Side-chain edits to a nanobody modelled against an ArsR-type helix-turn-helix protein

The starting design is a nanobody of 122 residues, modelled against an HTH arsR-type domain-containing protein from Thermotogota. Its CDR2 lies across helices of the target, while its CDR3 reaches a strand and the adjoining loop. All structures and effects described here come from prediction, and real binding may differ.

Target sequence: MNNWLVDIFKALGCEWRIEILKTIAAGKANCLCQLEPLFPLDKTTLSRHIKALVRAGLLLQRKKGVLVELEISSPEVLELISLATKIAKKQKGL

Starting nanobody sequence: QVQLAESGGGLVQAGGSLRLSCAASGRTTGFYISGWFRQAPGKERDFVAGIASGLDTTYYADSVKGRFTITRDNYKNTLYLQMDSLKPEDTAVYYCKGNQFYSGSPGTASVWGQGTLVTVSS

Predicted starting complex, target first:
Amino acid sequence: MNNWLVDIFKALGCEWRIEILKTIAAGKANCLCQLEPLFPLDKTTLSRHIKALVRAGLLLQRKKGVLVELEISSPEVLELISLATKIAKKQKGL
Amino acid sequence: QVQLAESGGGLVQAGGSLRLSCAASGRTTGFYISGWFRQAPGKERDFVAGIASGLDTTYYADSVKGRFTITRDNYKNTLYLQMDSLKPEDTAVYYCKGNQFYSGSPGTASVWGQGTLVTVSS
């Protein structure tokens, strides 16, 4: 059984992970240190969410000197979230 | 190649308003404009406001919440920053930022505009 598609949706099935992606895509944060003050999560929990997003191929890590920068892996990630949002809005009458 | 052009800066009295525009031109496939940053003399470039392409969620620096409003016109490929209740502390060069995805390379490259100067006098 091929689980790669399920892994993508499992990674997106968390409000915190969706907010992490949106925050990075908007330019407000690009590393763990900048994300920490934005979320009511301890560093270990936040790091676990980031690793889940990287493992699912939704987020990339790049070393820039001593810092590990985070970026959206592809434009389809944002398109997927946008389309899911449209579906949800239709169901809620929004 | 995408280019970003800011406009709408100028001199304004404290308490006044300005509206900045950032237009994207060129081949925009795989590109999105993410937000506004500003750099005061002798300071680092700081985040002001952001929005992800195709998403409705907006983000603001604490110092501008309630005073600045970011919006996007996807048909014009333009990002706006409405700045109200301006303070002398808002004086800076304002830059818009976008991200370009490239085929065959992971990740993005940052694209910055040339900047537009906003001066708020007391």

Numbering is sequential along each chain and follows no antibody scheme. In CDR2, L55 rests against target K22, I81 and S82, and Y59 covers target K22, T23, A26 and K28. In CDR3, F101 lies on target I72, S74 and P75, and T108 hydrogen-bonds to target E71. CDR1 contributes Y32 against target L78, and framework F47 meets target G27 and K28. Each mutant is built on, and compared with, the best design so far, called the incumbent.

Carrying G50S and L55Q, the complex is predicted to be less stable than the incumbent. Both edits are in CDR2, where G50 only grazes target A26 and L55 sits against target K22, I81 and S82. The mutant has no reliable placement. Glutamine may suit that partly nonpolar patch poorly, or serine may crowd the space left by glycine, and the pair cannot be separated.

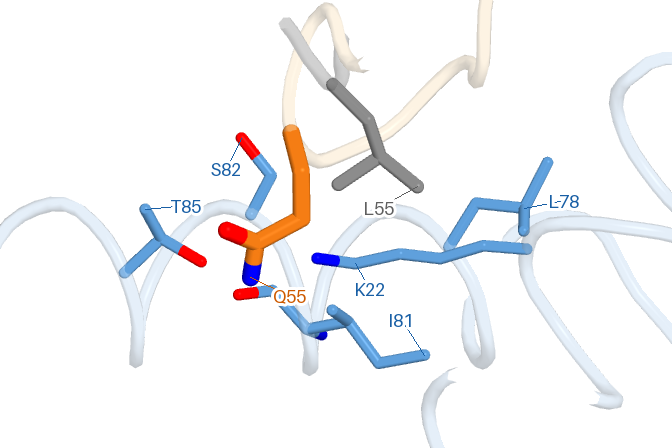
L55Q laid onto the earlier pose near target K22, L78, I81, S82 and T85, with the old side chain gray, the new one orange and target residues blue. Here and below, any dashes link polar atoms that lie close in one sampled model; the text goes by what most predictions agree on, which may be fewer bonds.

With I51T on the binder, predicted binding rises. This CDR2 position brushes target A26 as isoleucine, and target A25 and A26 as threonine, while framework F37 gains contact with target G27. Such light contacts explain little, although the smaller side chain may let the loop settle differently. I51T is carried forward.

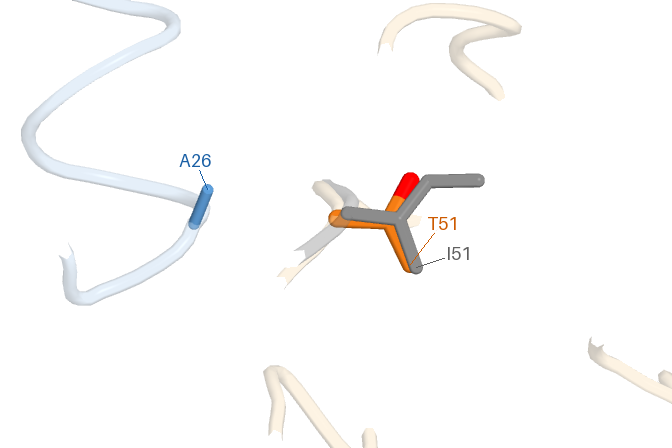
I51T beside target A26.

Following S34K, the complex shows severely impaired binding in the model. S34, in CDR1, lies against target A26, and with lysine no credible pose emerges. A long, charged side chain probably cannot fit where serine approaches the target so closely.

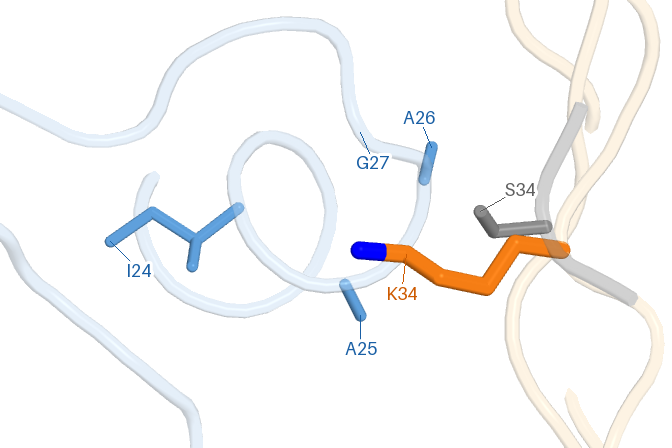
S34K with target I24, A25, A26 and G27.

The binder is next altered by G107W, and its predicted grip is greatly loosened. G107, in CDR3, forms a backbone-to-backbone hydrogen bond with target S73, whereas the tryptophan mutant cannot be placed with confidence. Glycine allows a close approach and unusual backbone angles, and a bulky ring could deny both.

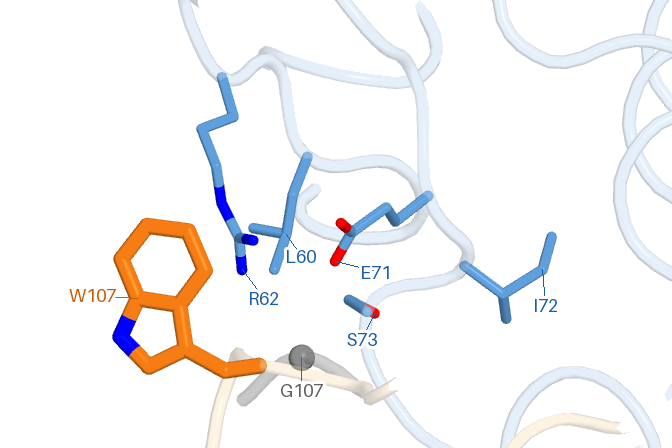
G107W with target L60, R62, E71, I72 and S73.

The mutant combining Y59R and G107K, modelled with the target, is seemingly a far weaker binder. Y59 hydrogen-bonds to target E19 and covers the surface from target K22 to K28, while G107 pairs with target S73. No dependable pose remains. Both edits put positive charge near basic target residues, though the loss of glycine might alone suffice.

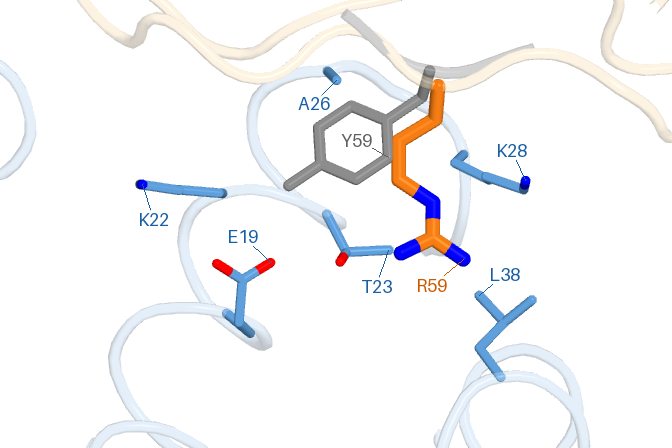
Y59R superposed on the earlier pose, with target E19, K22, T23, A26, K28 and L38.

Carrying G107R alone, the complex appears far less stable than the incumbent in the prediction. Again no trustworthy pose replaces the one with the backbone bond to target S73. Since arginine and tryptophan differ in chemistry yet fare alike, limited room or backbone geometry is a likelier cause than charge.

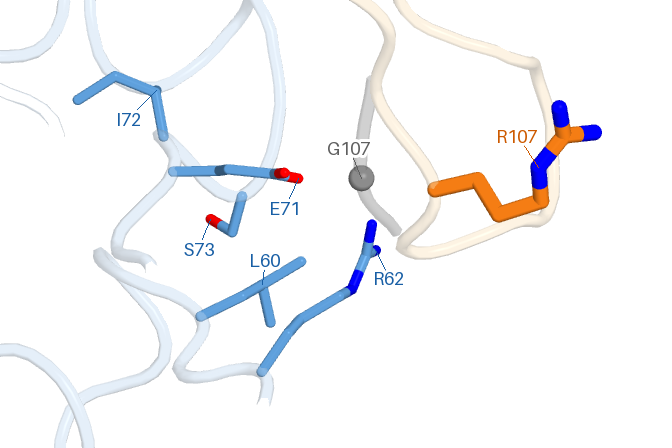
G107R with target L60, R62, E71, I72 and S73.

With F101N on the binder, computed binding falls sharply. The CDR3 phenylalanine rests on target I72, S74 and P75, and the asparagine mutant finds no convincing orientation. Aromatic rings pack well against proline and aliphatic groups, and a small amide probably cannot replace that surface.

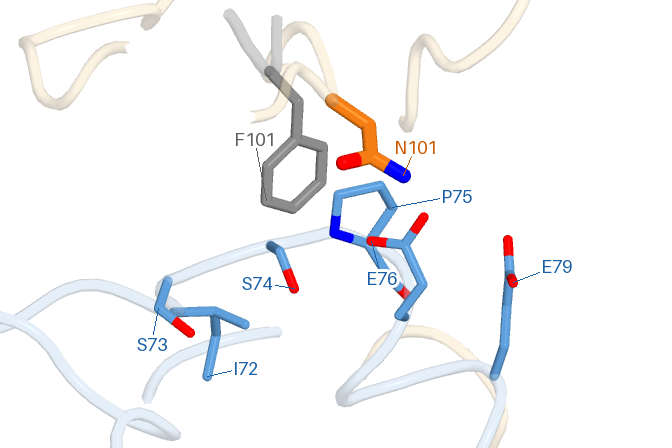
F101N laid onto the earlier pose, with target I72, S73, S74, P75, E76 and E79.

Following Y32F and T57Y, modelled binding is heavily impaired. Y32 leans on target L78, and T57, in CDR2, only skims target K22 in the incumbent. The mutant's placement is uncertain. Either the missing hydroxyl at 32 or the added ring at 57 could be responsible.

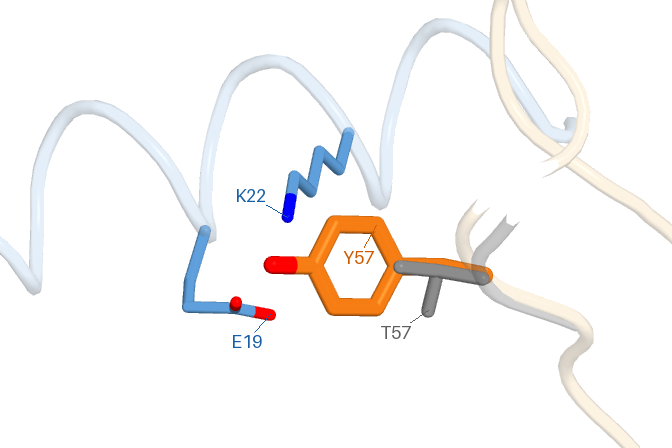
T57Y superposed on the earlier pose, with target E19 and K22.

When the binder is altered by Y32K, its expected grip is much loosened. The ring that meets target L78 gives way to a flexible, charged chain, and no secure pose results. Lysine is plausibly a poor partner for leucine, but the tyrosine may also help shape CDR1.

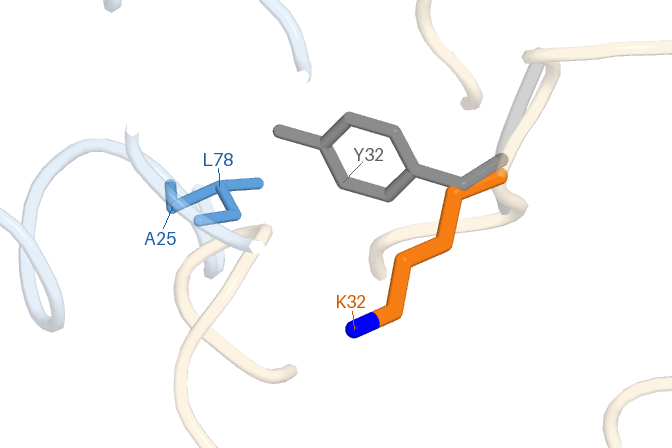
Y32K laid onto the earlier pose, with target A25 and L78.

The N99R mutant, modelled with the target, is seemingly a stronger binder. In CDR3, N99 hardly reaches target A25, whereas R99 forms a salt bridge with target E71. Binder Y32 also gains contact with target A25. The benefit probably comes from arginine having both the length and the charge to engage the acidic residue on the strand. N99R joins I51T in the incumbent.

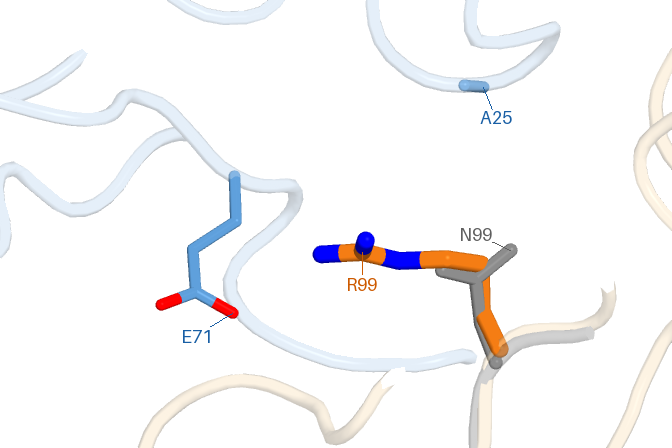
N99R with target A25 and E71.

Carrying Y59L and T108S, the complex is predicted to be more stable than the incumbent. L59 retains packing on target T23, A26 and K28 but gives up target K22 and the hydrogen bond to target E19. S108 preserves threonine's backbone and side-chain hydrogen bonds to target E71. Elsewhere, binder L55 gains contact with target K22, and binder Y32 loses its contacts with target A25 and L78. The contacts do not readily explain the gain, and neither edit can take the credit, but the bond to target E19 appears dispensable. Both edits are kept.

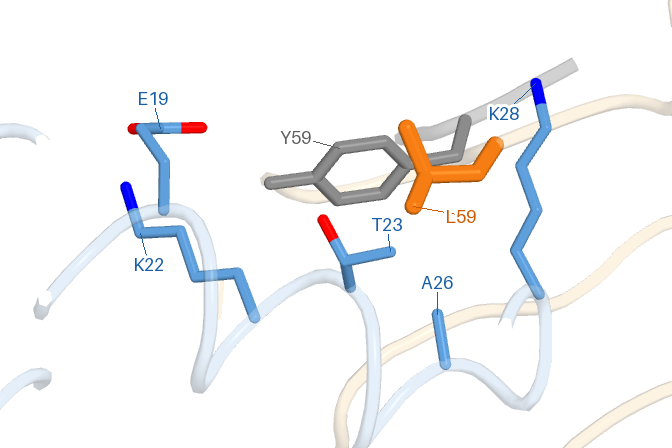
Y59L with target E19, K22, T23, A26 and K28.

With G54I and T57L on the binder, predicted binding goes up. In CDR2, G54 offers only a backbone hydrogen bond to target S82, which I54 keeps while adding packing against target P75, L78 and E79. L57 lies on target K22, as threonine did. Binder L55 gains target L78, while binder D56 loses its salt bridge to target K89 and binder L59 leaves target T23. Fuller nonpolar coverage of the helix plausibly outweighs these losses, although neither edit is tested alone. Both enter the incumbent.

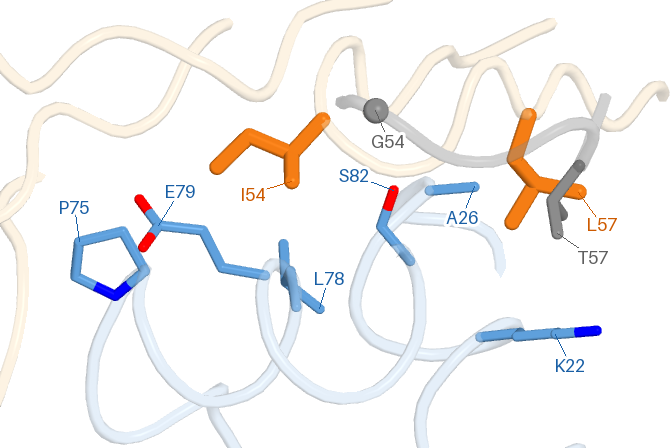
G54I and T57L with target K22, A26, P75, L78, E79 and S82.

Following G50T and G107S, the complex shows greatly impaired binding in the model. The glycines respectively graze target A26 and bond to the backbone of target S73, and without them no reliable pose is found. This fits a need for glycine at 107, but the accompanying edit leaves open whether serine alone would be tolerated.

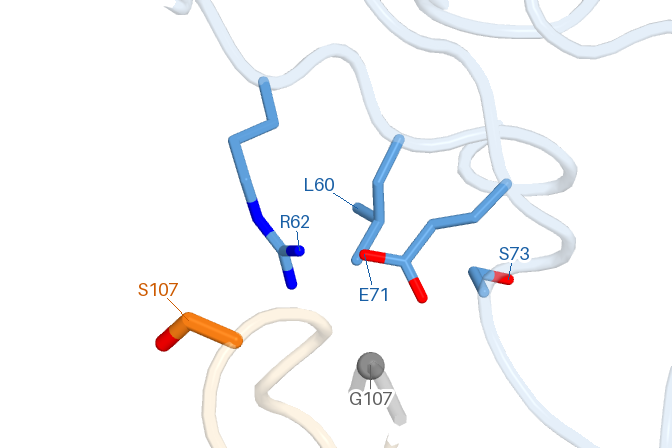
G107S superposed on the earlier pose, with target L60, R62, E71 and S73.

The binder is then altered by G30D and I33N, both in CDR1, and its predicted grip stays about as it was. Position 30 has no lasting target contact in either form. I33 packs against target A25 and L78, while N33 touches target A25 and A26 and hydrogen-bonds to the backbone of the former. Binder Y32 and F101 pick up target L78, and binder A52 meets target A26, but binder I54 loses target P75 and binder P106 loses target L60. Gains and losses seem to cancel, and the incumbent stands.

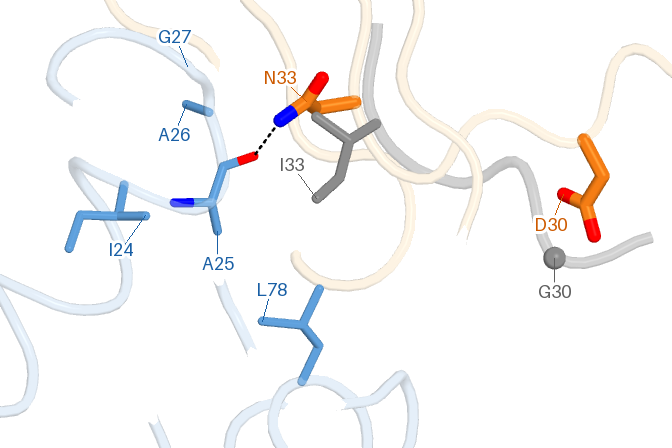
I33N and G30D with target I24, A25, A26, G27 and L78.

The T51I mutant, which restores the original residue, is seemingly a far weaker binder when modelled. Threonine makes only glancing contact with target A26, and isoleucine with target A25 and A26, so the contacts do not account for the drop. Threonine is nevertheless favored in both backgrounds, perhaps through the conformation of CDR2, and it stays.

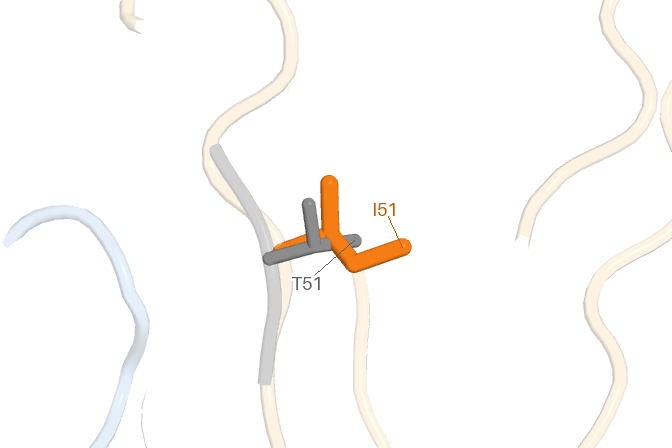
T51I, with no target residue near enough to be drawn.

Carrying G30D alone, the complex is predicted to be less stable than the incumbent. Aspartate, like glycine, makes no persistent contact with the target, but binder I54 again loses target P75, which suggests an indirect shift of the loops. By comparison, I33N may have offset this cost in the earlier pair. The edit is not kept.

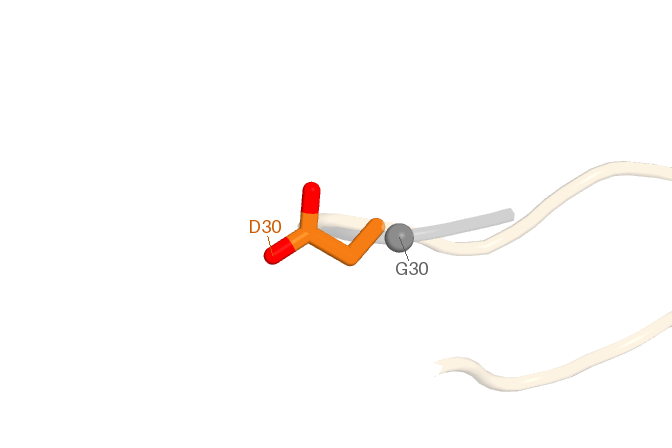
G30D, with no target residue near enough to be drawn.

The best design overall carries I51T, G54I, T57L, Y59L, N99R and T108S. It has a confidently modelled interface and is predicted to bind far better than the start.

Final nanobody sequence: QVQLAESGGGLVQAGGSLRLSCAASGRTTGFYISGWFRQAPGKERDFVAGTASILDLTLYADSVKGRFTITRDNYKNTLYLQMDSLKPEDTAVYYCKGRQFYSGSPGSASVWGQGTLVTVSS

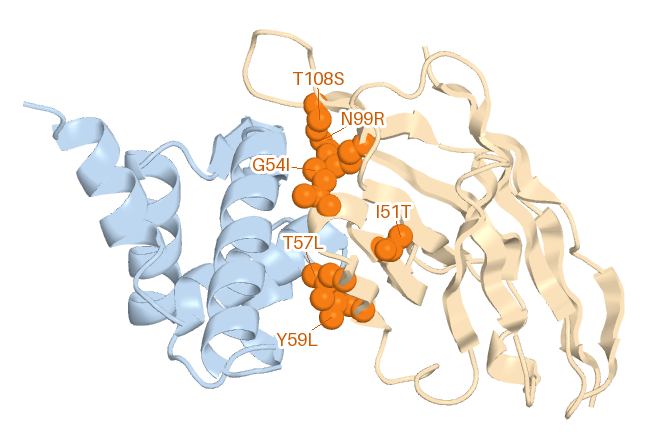
The whole final complex, with the target pale blue, the binder pale orange and side chains that differ from the start as orange spheres.

The predictions favor a binder that covers the target's helices with nonpolar side chains. Binder I54 and L55 cover the stretch from target P75 to S82, I33 meets target A25 and L78, and L57 and L59 lie against target K22, A26 and K28. An aromatic ring at binder position 101 suits target I72, S74 and P75. Along the strand and adjoining loop, the model prefers precise polar partners: arginine at 99 and a small hydroxyl side chain at 108 for target E71, and glycine at 107 for the backbone of target S73. Threonine at 51 is preferred despite its scant contact.

The predictions disfavor large side chains at binder position 107, lysine at 32 or 34, a small polar residue at 101, isoleucine at 51 and aspartate alone at 30. Glycine is also the safer choice at 50, although that evidence comes only from paired edits. Added charge is favored where it reaches a complementary partner, while close approaches to the target seem best left to small residues.